# Changing a nanobody against a nucleotidyltransferase substrate binding protein

The target was a nucleotidyltransferase substrate binding protein from Gammaproteobacteria.

Target sequence: MIDYSDFENSLKNLQRYHEAYKGGKHLADSNDLEELAQMGLIQSFEVCYETILKALRRHLTEDLGVTDPGNGAKLMFRTAGDNGLLSKNLDRWLNYVDARNTTSHDYSLEKLLYVLELIPKFIADAIELYQAVTGIEWES

Starting nanobody, numbered sequentially along the chain: EVQLVESGGGLVQAGESLRLSCAASGSIADANIVGWYRQPPGKQREGVAAIIGPDLANYAESVKGRFAISKANAKNTVYLQMNSLRPEDTAVYYCKVVTKRASYWGQGTQVTVSS

In silico complex, binder last:
Amino acid sequence: MIDYSDFENSLKNLQRYHEAYKGGKHLADSNDLEELAQMGLIQSFEVCYETILKALRRHLTEDLGVTDPGNGAKLMFRTAGDNGLLSKNLDRWLNYVDARNTTSHDYSLEKLLYVLELIPKFIADAIELYQAVTGIEWES
Amino acid sequence: EVQLVESGGGLVQAGESLRLSCAASGSIADANIVGWYRQPPGKQREGVAAIIGPDLANYAESVKGRFAISKANAKNTVYLQMNSLRPEDTAVYYCKVVTKRASYWGQGTQVTVSS
């Protein structure tokens, strides 16, 4: 039986931190405190993304019996799509792979802001994936 | 309205530690962001550390591993533990609290680190 608790907890955390950030950002002037909050939120996205990869690989191999889910994240998400786990959102998941790769390197403010814009969609898509792999309804 | 009062600043030698406190006149449990800024002599105010939501802490690169931010909701207080202080940490330190309704600043506390 696959333990989905890291996926579930990291997604709950990202959701909570995103809501806190969103609720306060319009009242911060321009300042480095908002930048620190942005970087913290990106870190939470990275953690959640990595727990998703680990859980998805185990689901594909252990529950669905996929013998070769693919080398690298994009092939694994394509395999997940072939197995009906991503609904019609494969293109968005491939964008999240690219976003995660952006956060692994030195990056510009433009790249950071692009990743931040993806986080609300990532949360929604991750909730759908969680329900698909676990069969458990997400509690908001 | 929330009022913030910083304390704990002073003059210390390089390598020593200080703990700053920021006492809030109201609840900070549901604050969206709490944090510390500093303004070094002749420079712009810069972020030092922040807590997003209940417990997501992040730090400016120059202080990572040396400073620790925390909040005690029961005491309505934000802390900044500053270890291994350096002369370049010399600044006025300000507490900031951001809620859904407003942002609030403290008046600042001076930290001076001599070589």

All structures and binding outcomes described here were computed, and none was measured.

Round 1. According to the prediction, the L56V+K100L variant bound the target far worse than the starting design. The binder's L56, in CDR2, had rested against target Y17 and G40, while K100, in CDR3, had only grazed target G23 and L27. Valine shortened the first side chain, and leucine removed the charge of the second. The variant could not be placed reliably on the target, so its contacts were unknown and neither change could be singled out. Both were dropped.

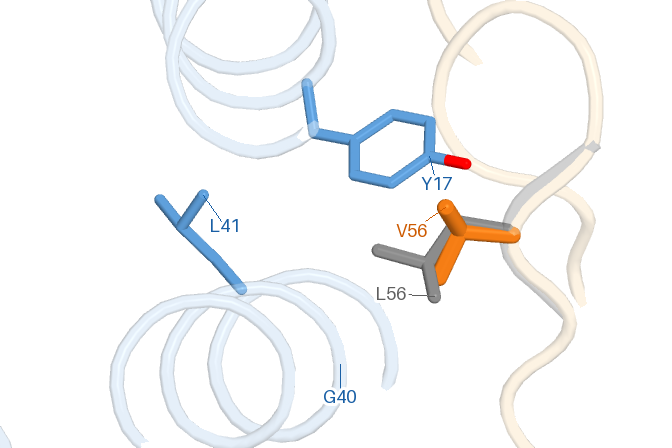
L56V laid onto the earlier design's pose near target Y17, G40 and L41, with the old side chain gray, the new one orange and target residues blue. Only one of the repeated predictions is pictured each time, with dashes for its possible hydrogen bonds; the text goes by what most predictions agree on, which may be fewer bonds.

Round 2. Scoring N32T+T99Q suggested much poorer binding than that of the starting design. In CDR1, N32 had hydrogen-bonded to the backbone of target A20 and lain against G23 and G24, whereas T99 in CDR3 had made only glancing contact. No dependable binding arrangement emerged. Threonine may have been too short to keep the hydrogen bond, although the longer glutamine could also have interfered. The starting design stayed.

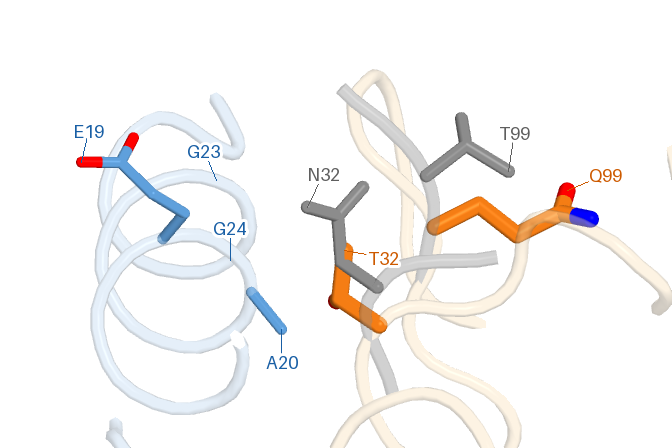
N32T+T99Q, shown with target E19, A20, G23 and G24.

Round 3. The K100S variant was predicted to associate with the target far more readily than the starting design. Serine itself made little contact, brushing target G23 and K25 where lysine had brushed G23 and L27. The gains lay elsewhere in the binder: T99 formed a backbone-to-backbone hydrogen bond with target K25, V98 settled against that same residue, and I52 reached target Y17. Removing a long, positive side chain near a target lysine plausibly let CDR3 approach more closely. K100S was carried forward.

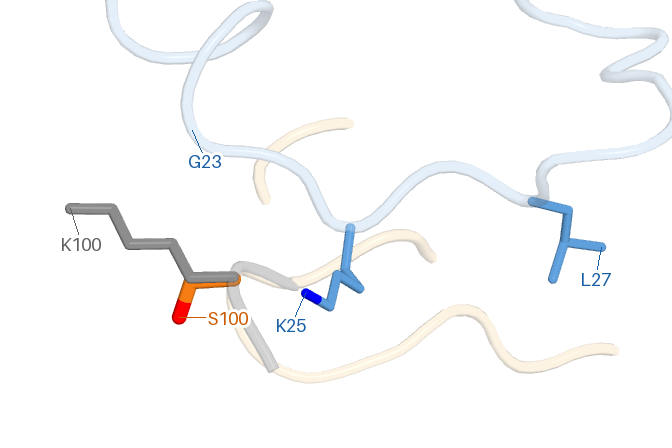
K100S, shown with target G23, K25 and L27.

Round 4. I52V+L56Y rendered the binder much less potent in predicted binding than the best design so far. Both CDR2 residues had leaned on target Y17, with I52 also meeting target A37 and L56 meeting G40. Shrinking one hydrophobic side chain while enlarging the other may have spoiled their joint fit against the helices, but there was no trustworthy pose to confirm this. Neither change was kept.

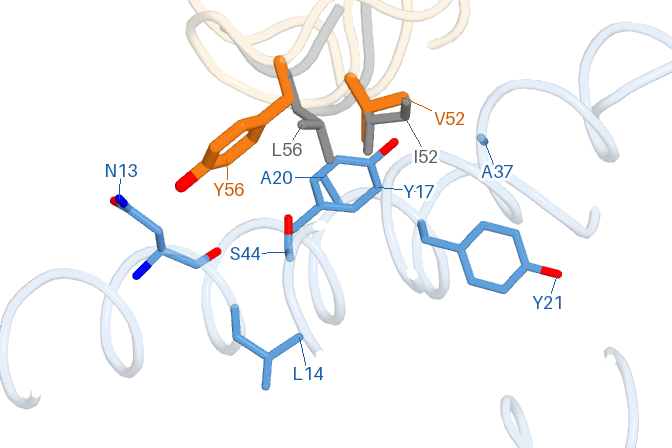
I52V+L56Y, shown with target residues including Y17, A20, Y21 and A37.

Round 5. The change evaluated was D55M, and the result was a far looser predicted binder than the best design so far. D55 in CDR2 had hydrogen-bonded to target Y17, which methionine only skimmed. The binder also lost the I52 contact with Y17 and the hold of V98 and T99 on target K25. Aspartate is a good partner for a tyrosine hydroxyl, and this lone change suggested that the bond helped position the wider interface. D55 was retained.

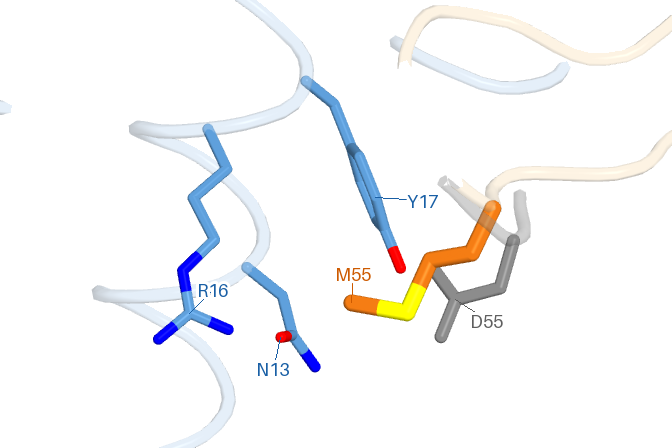
D55M, shown with target N13, R16 and Y17.

Round 6. For N32E+N58V, the prediction was far worse binding than that of the best design so far. Glutamate at binder position 32 still lay against target A20 and G24, and also G23, but lacked asparagine's hydrogen bond to the A20 backbone. In CDR2, valine touched target L36, where N58 had bonded to the L36 backbone and met G40. Framework Y37 gained contact with target L33, but V98, T99 and S103 all lost their links to target K25. Nonpolar contact apparently did not compensate for the missing hydrogen bonds, and the pair was discarded.

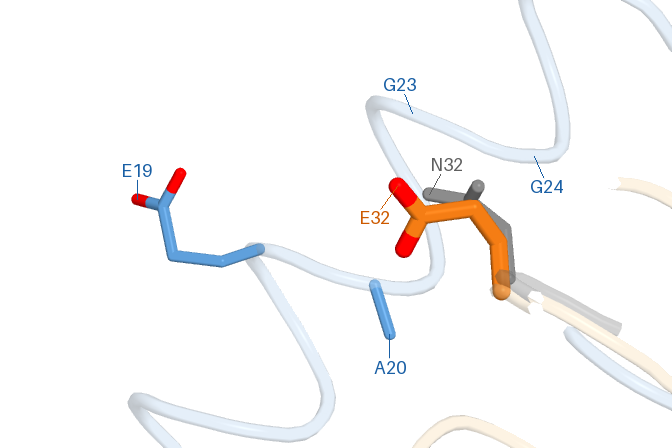
N32E, shown with target E19, A20, G23 and G24.

Round 7. Scoring I33V+K96W suggested much poorer binding than that of the best design so far. I33 in CDR1 had sat against target Y21, and K96 in CDR3 against target L33. Valine offered less reach, and a rigid tryptophan may not have fitted where flexible lysine had. With no reliable model of the complex, these remained possibilities. Both changes were set aside.

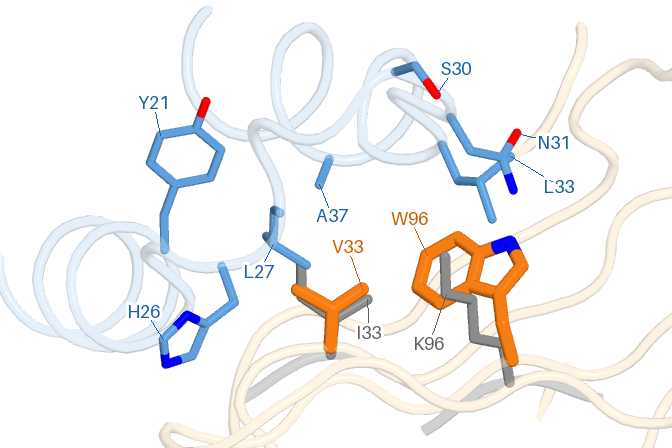
I33V+K96W, shown with target residues including Y21, L27, S30 and L33.

Round 8. The A102L+S103G variant was expected to associate less readily than the best design so far. In CDR3, S103 had hydrogen-bonded to the backbone of target K25 and rested on L27, while A102 had hardly reached K25. Both replacements merely grazed L27. The binder's I52 picked up target Y21, but V98 and T99 lost their links to K25, and N32 lost its packing against target A20. Glycine may have loosened CDR3, though its effect could not be separated from leucine's. Neither was adopted.

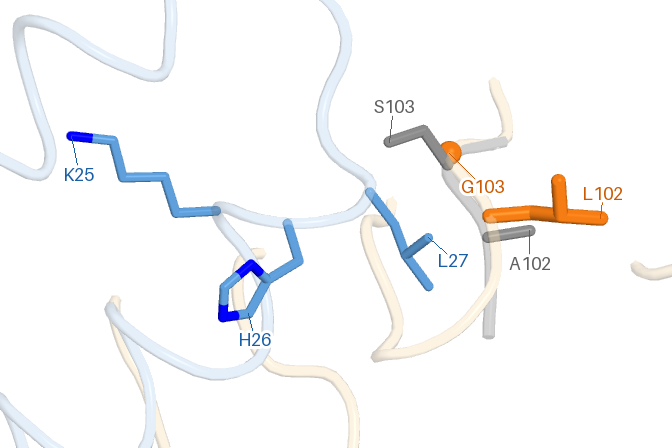
A102L+S103G, shown with target K25, H26 and L27.

Round 9. R101Y left the binder about as potent in predicted binding as the best design so far. Arginine and tyrosine alike made only faint contact with target K25, consistent with a CDR3 position at the edge of the interface. The hydrogen bond from binder S103 to the K25 backbone disappeared without a clear penalty, suggesting that it was not essential by itself. The change was not carried forward.

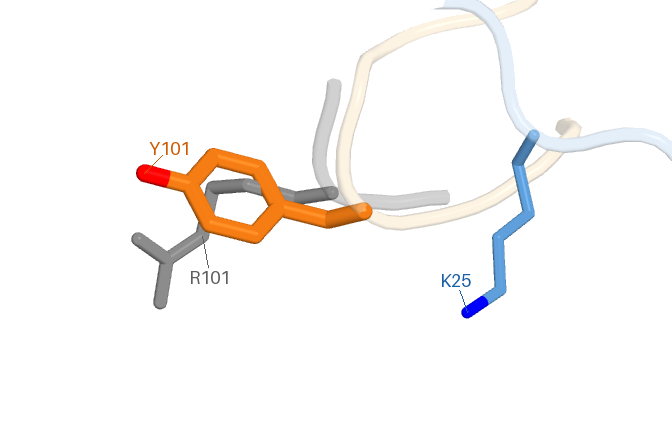
R101Y, shown with target K25.

Round 10. The pair evaluated was N58S+R101T, and it gave a tighter predicted binder than the best design so far. Serine at binder position 58 preserved the hydrogen bond to the backbone of target L36 and nestled against L36 instead of G40. Threonine at 101, like arginine, scarcely met target K25. A shorter polar group may have suited the helix surface, or removing a positive charge near K25 may have helped. The round did not distinguish these explanations, and both changes joined K100S.

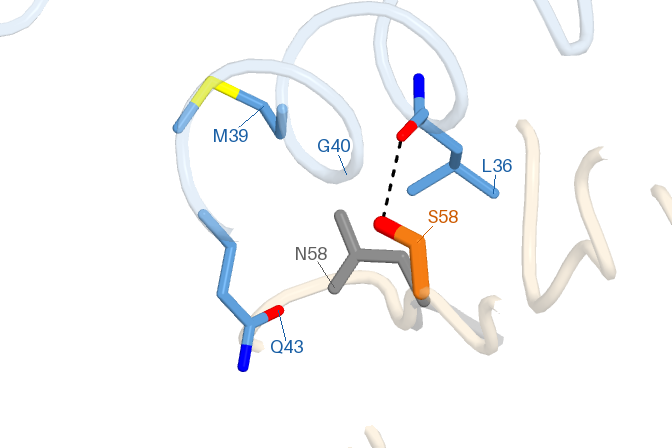
N58S, shown with target L36, M39, G40 and Q43.

Round 11. According to the prediction, the L56V variant bound far worse than the best design so far. Leucine had spanned target Y17 and G40, and with valine no convincing pose was found. Unlike round 1, this round isolated the change. A glycine leaves a shallow hollow on a helix, and leucine probably had a reach and shape for it that the shorter, beta-branched valine lacked. L56 stayed.

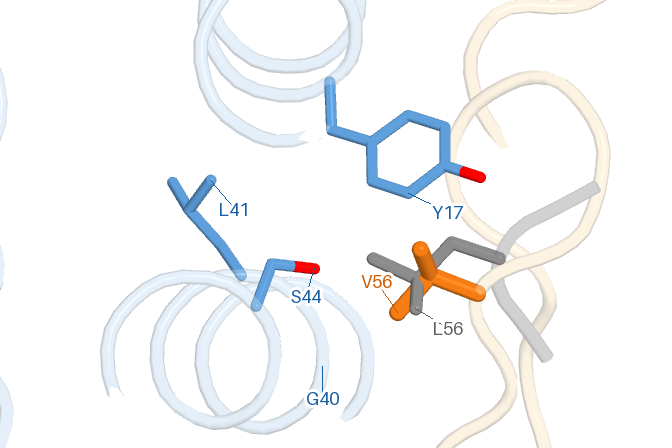
L56V, shown with target Y17, G40, L41 and S44.

Round 12. Scoring L56T+K96Y pointed to much poorer binding than that of the best design so far. The binder's L56 had covered target Y17 and G40, and K96 had lain along target L33, but the variant's placement was too uncertain to read new contacts. Threonine resembles valine in shape and is more polar, so it may have shared the problem seen in round 11. Tyrosine could have contributed too, and both were rejected.

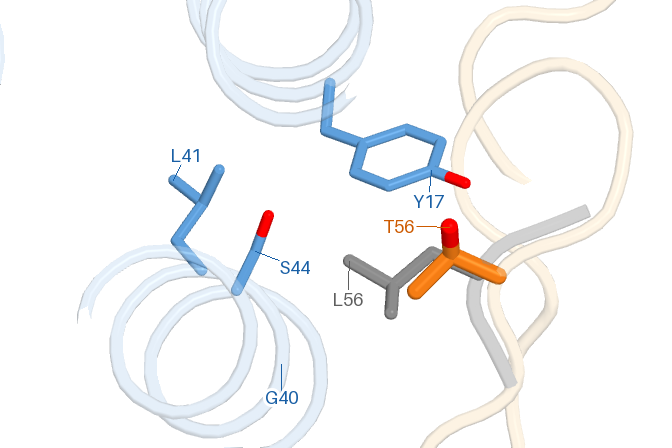
L56T laid onto the earlier design's pose near target Y17, G40, L41 and S44.

Round 13. The K96Y+S100W variant was computed to associate far less readily than the best design so far. Tyrosine kept lysine's contact with target L33, and tryptophan pressed against target G23, which serine had only brushed. Elsewhere, binder N32 lost its packing against target A20. These modest shifts did not explain so large a decline, though added bulk in CDR3 or the loss of lysine's charge might have mattered. Neither change was kept.

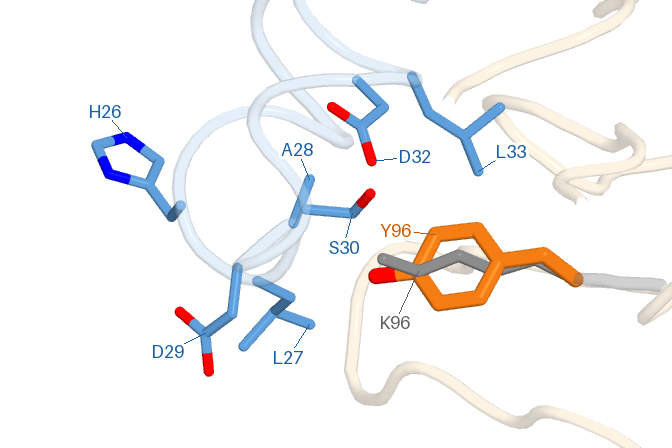
K96Y, shown with target residues including L27, S30, D32 and L33.

Round 14. V98I+T101S made the binder more potent in predicted binding than the best design so far. Isoleucine, one carbon larger than valine, kept this CDR3 position's contacts with target G24 and K25 and extended to L27. Serine at 101 stayed as marginal to target K25 as threonine had been. The added hydrophobic contact seemed the likelier explanation, but neither change was tested alone. Both were carried forward.

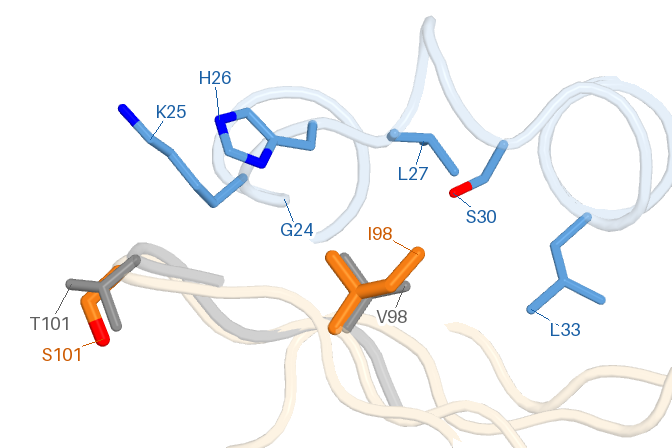
V98I+T101S, shown with target residues including G24, K25, H26 and L27.

Round 15. The pair evaluated was P54W+L56V, and the result was a far looser predicted binder than the best design so far. In CDR2, P54 and L56 had both rested on target Y17, with L56 also covering G40. The variant yielded no credible bound arrangement. L56V alone had been damaging in round 11, so little could be learned about exchanging the compact proline for tryptophan. Both changes were dropped.

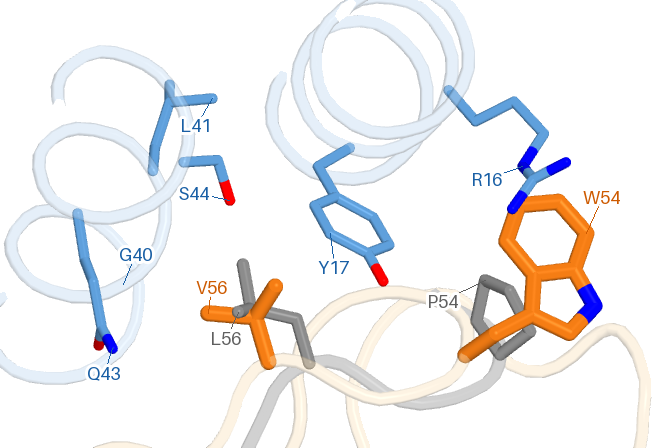
P54W+L56V, shown with target residues including R16, Y17, G40 and S44.

The best design overall came from round 14 and carried N58S+V98I+K100S+R101S relative to the start. It was predicted to bind far better than the starting nanobody, with a confidently modelled interface.

Final sequence: EVQLVESGGGLVQAGESLRLSCAASGSIADANIVGWYRQPPGKQREGVAAIIGPDLASYAESVKGRFAISKANAKNTVYLQMNSLRPEDTAVYYCKVITSSASYWGQGTQVTVSS

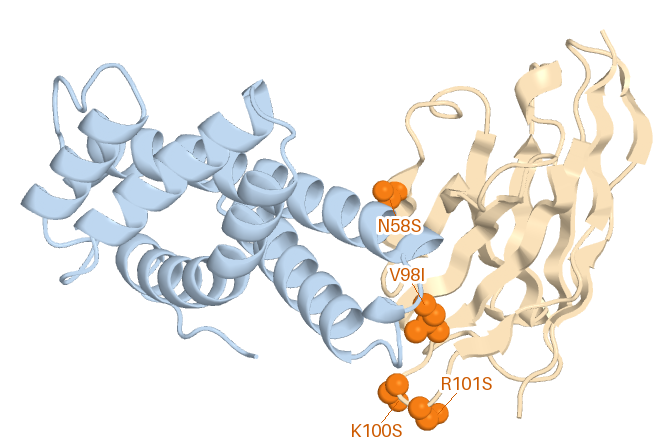
The whole final complex, with the target pale blue, the binder pale orange and the side chains that differ from the start as orange spheres.

On the target's helices, the predictions favored a closely fitted CDR2. The binder's hydrophobic I52, P54 and L56 gathered around target Y17, and D55 supplied a hydrogen bond to it. The evidence was clearest for aspartate at 55 and leucine at 56, where single changes sharply reduced predicted binding. The favored designs also kept polar side chains able to bond to the target's backbone: asparagine at binder position 32 for target A20, and serine or asparagine at 58 for target L36.

Along the target's stretch from G23 to L27, the predictions favored a small serine at binder position 100, a hydrophobic residue at 98 (isoleucine in the best design), and a backbone hydrogen bond from T99 to target K25. Position 101 tolerated varied side chains. Lysine remained the choice at 96, where in the final model it lay against target L33, hydrogen-bonded to S30 and formed a salt bridge with D32. The predictions disfavored replacing L56, giving up the hydrogen bonds of CDR1 and CDR2, and placing large aromatic residues at 96 or 100, although those aromatics were only tried in paired changes.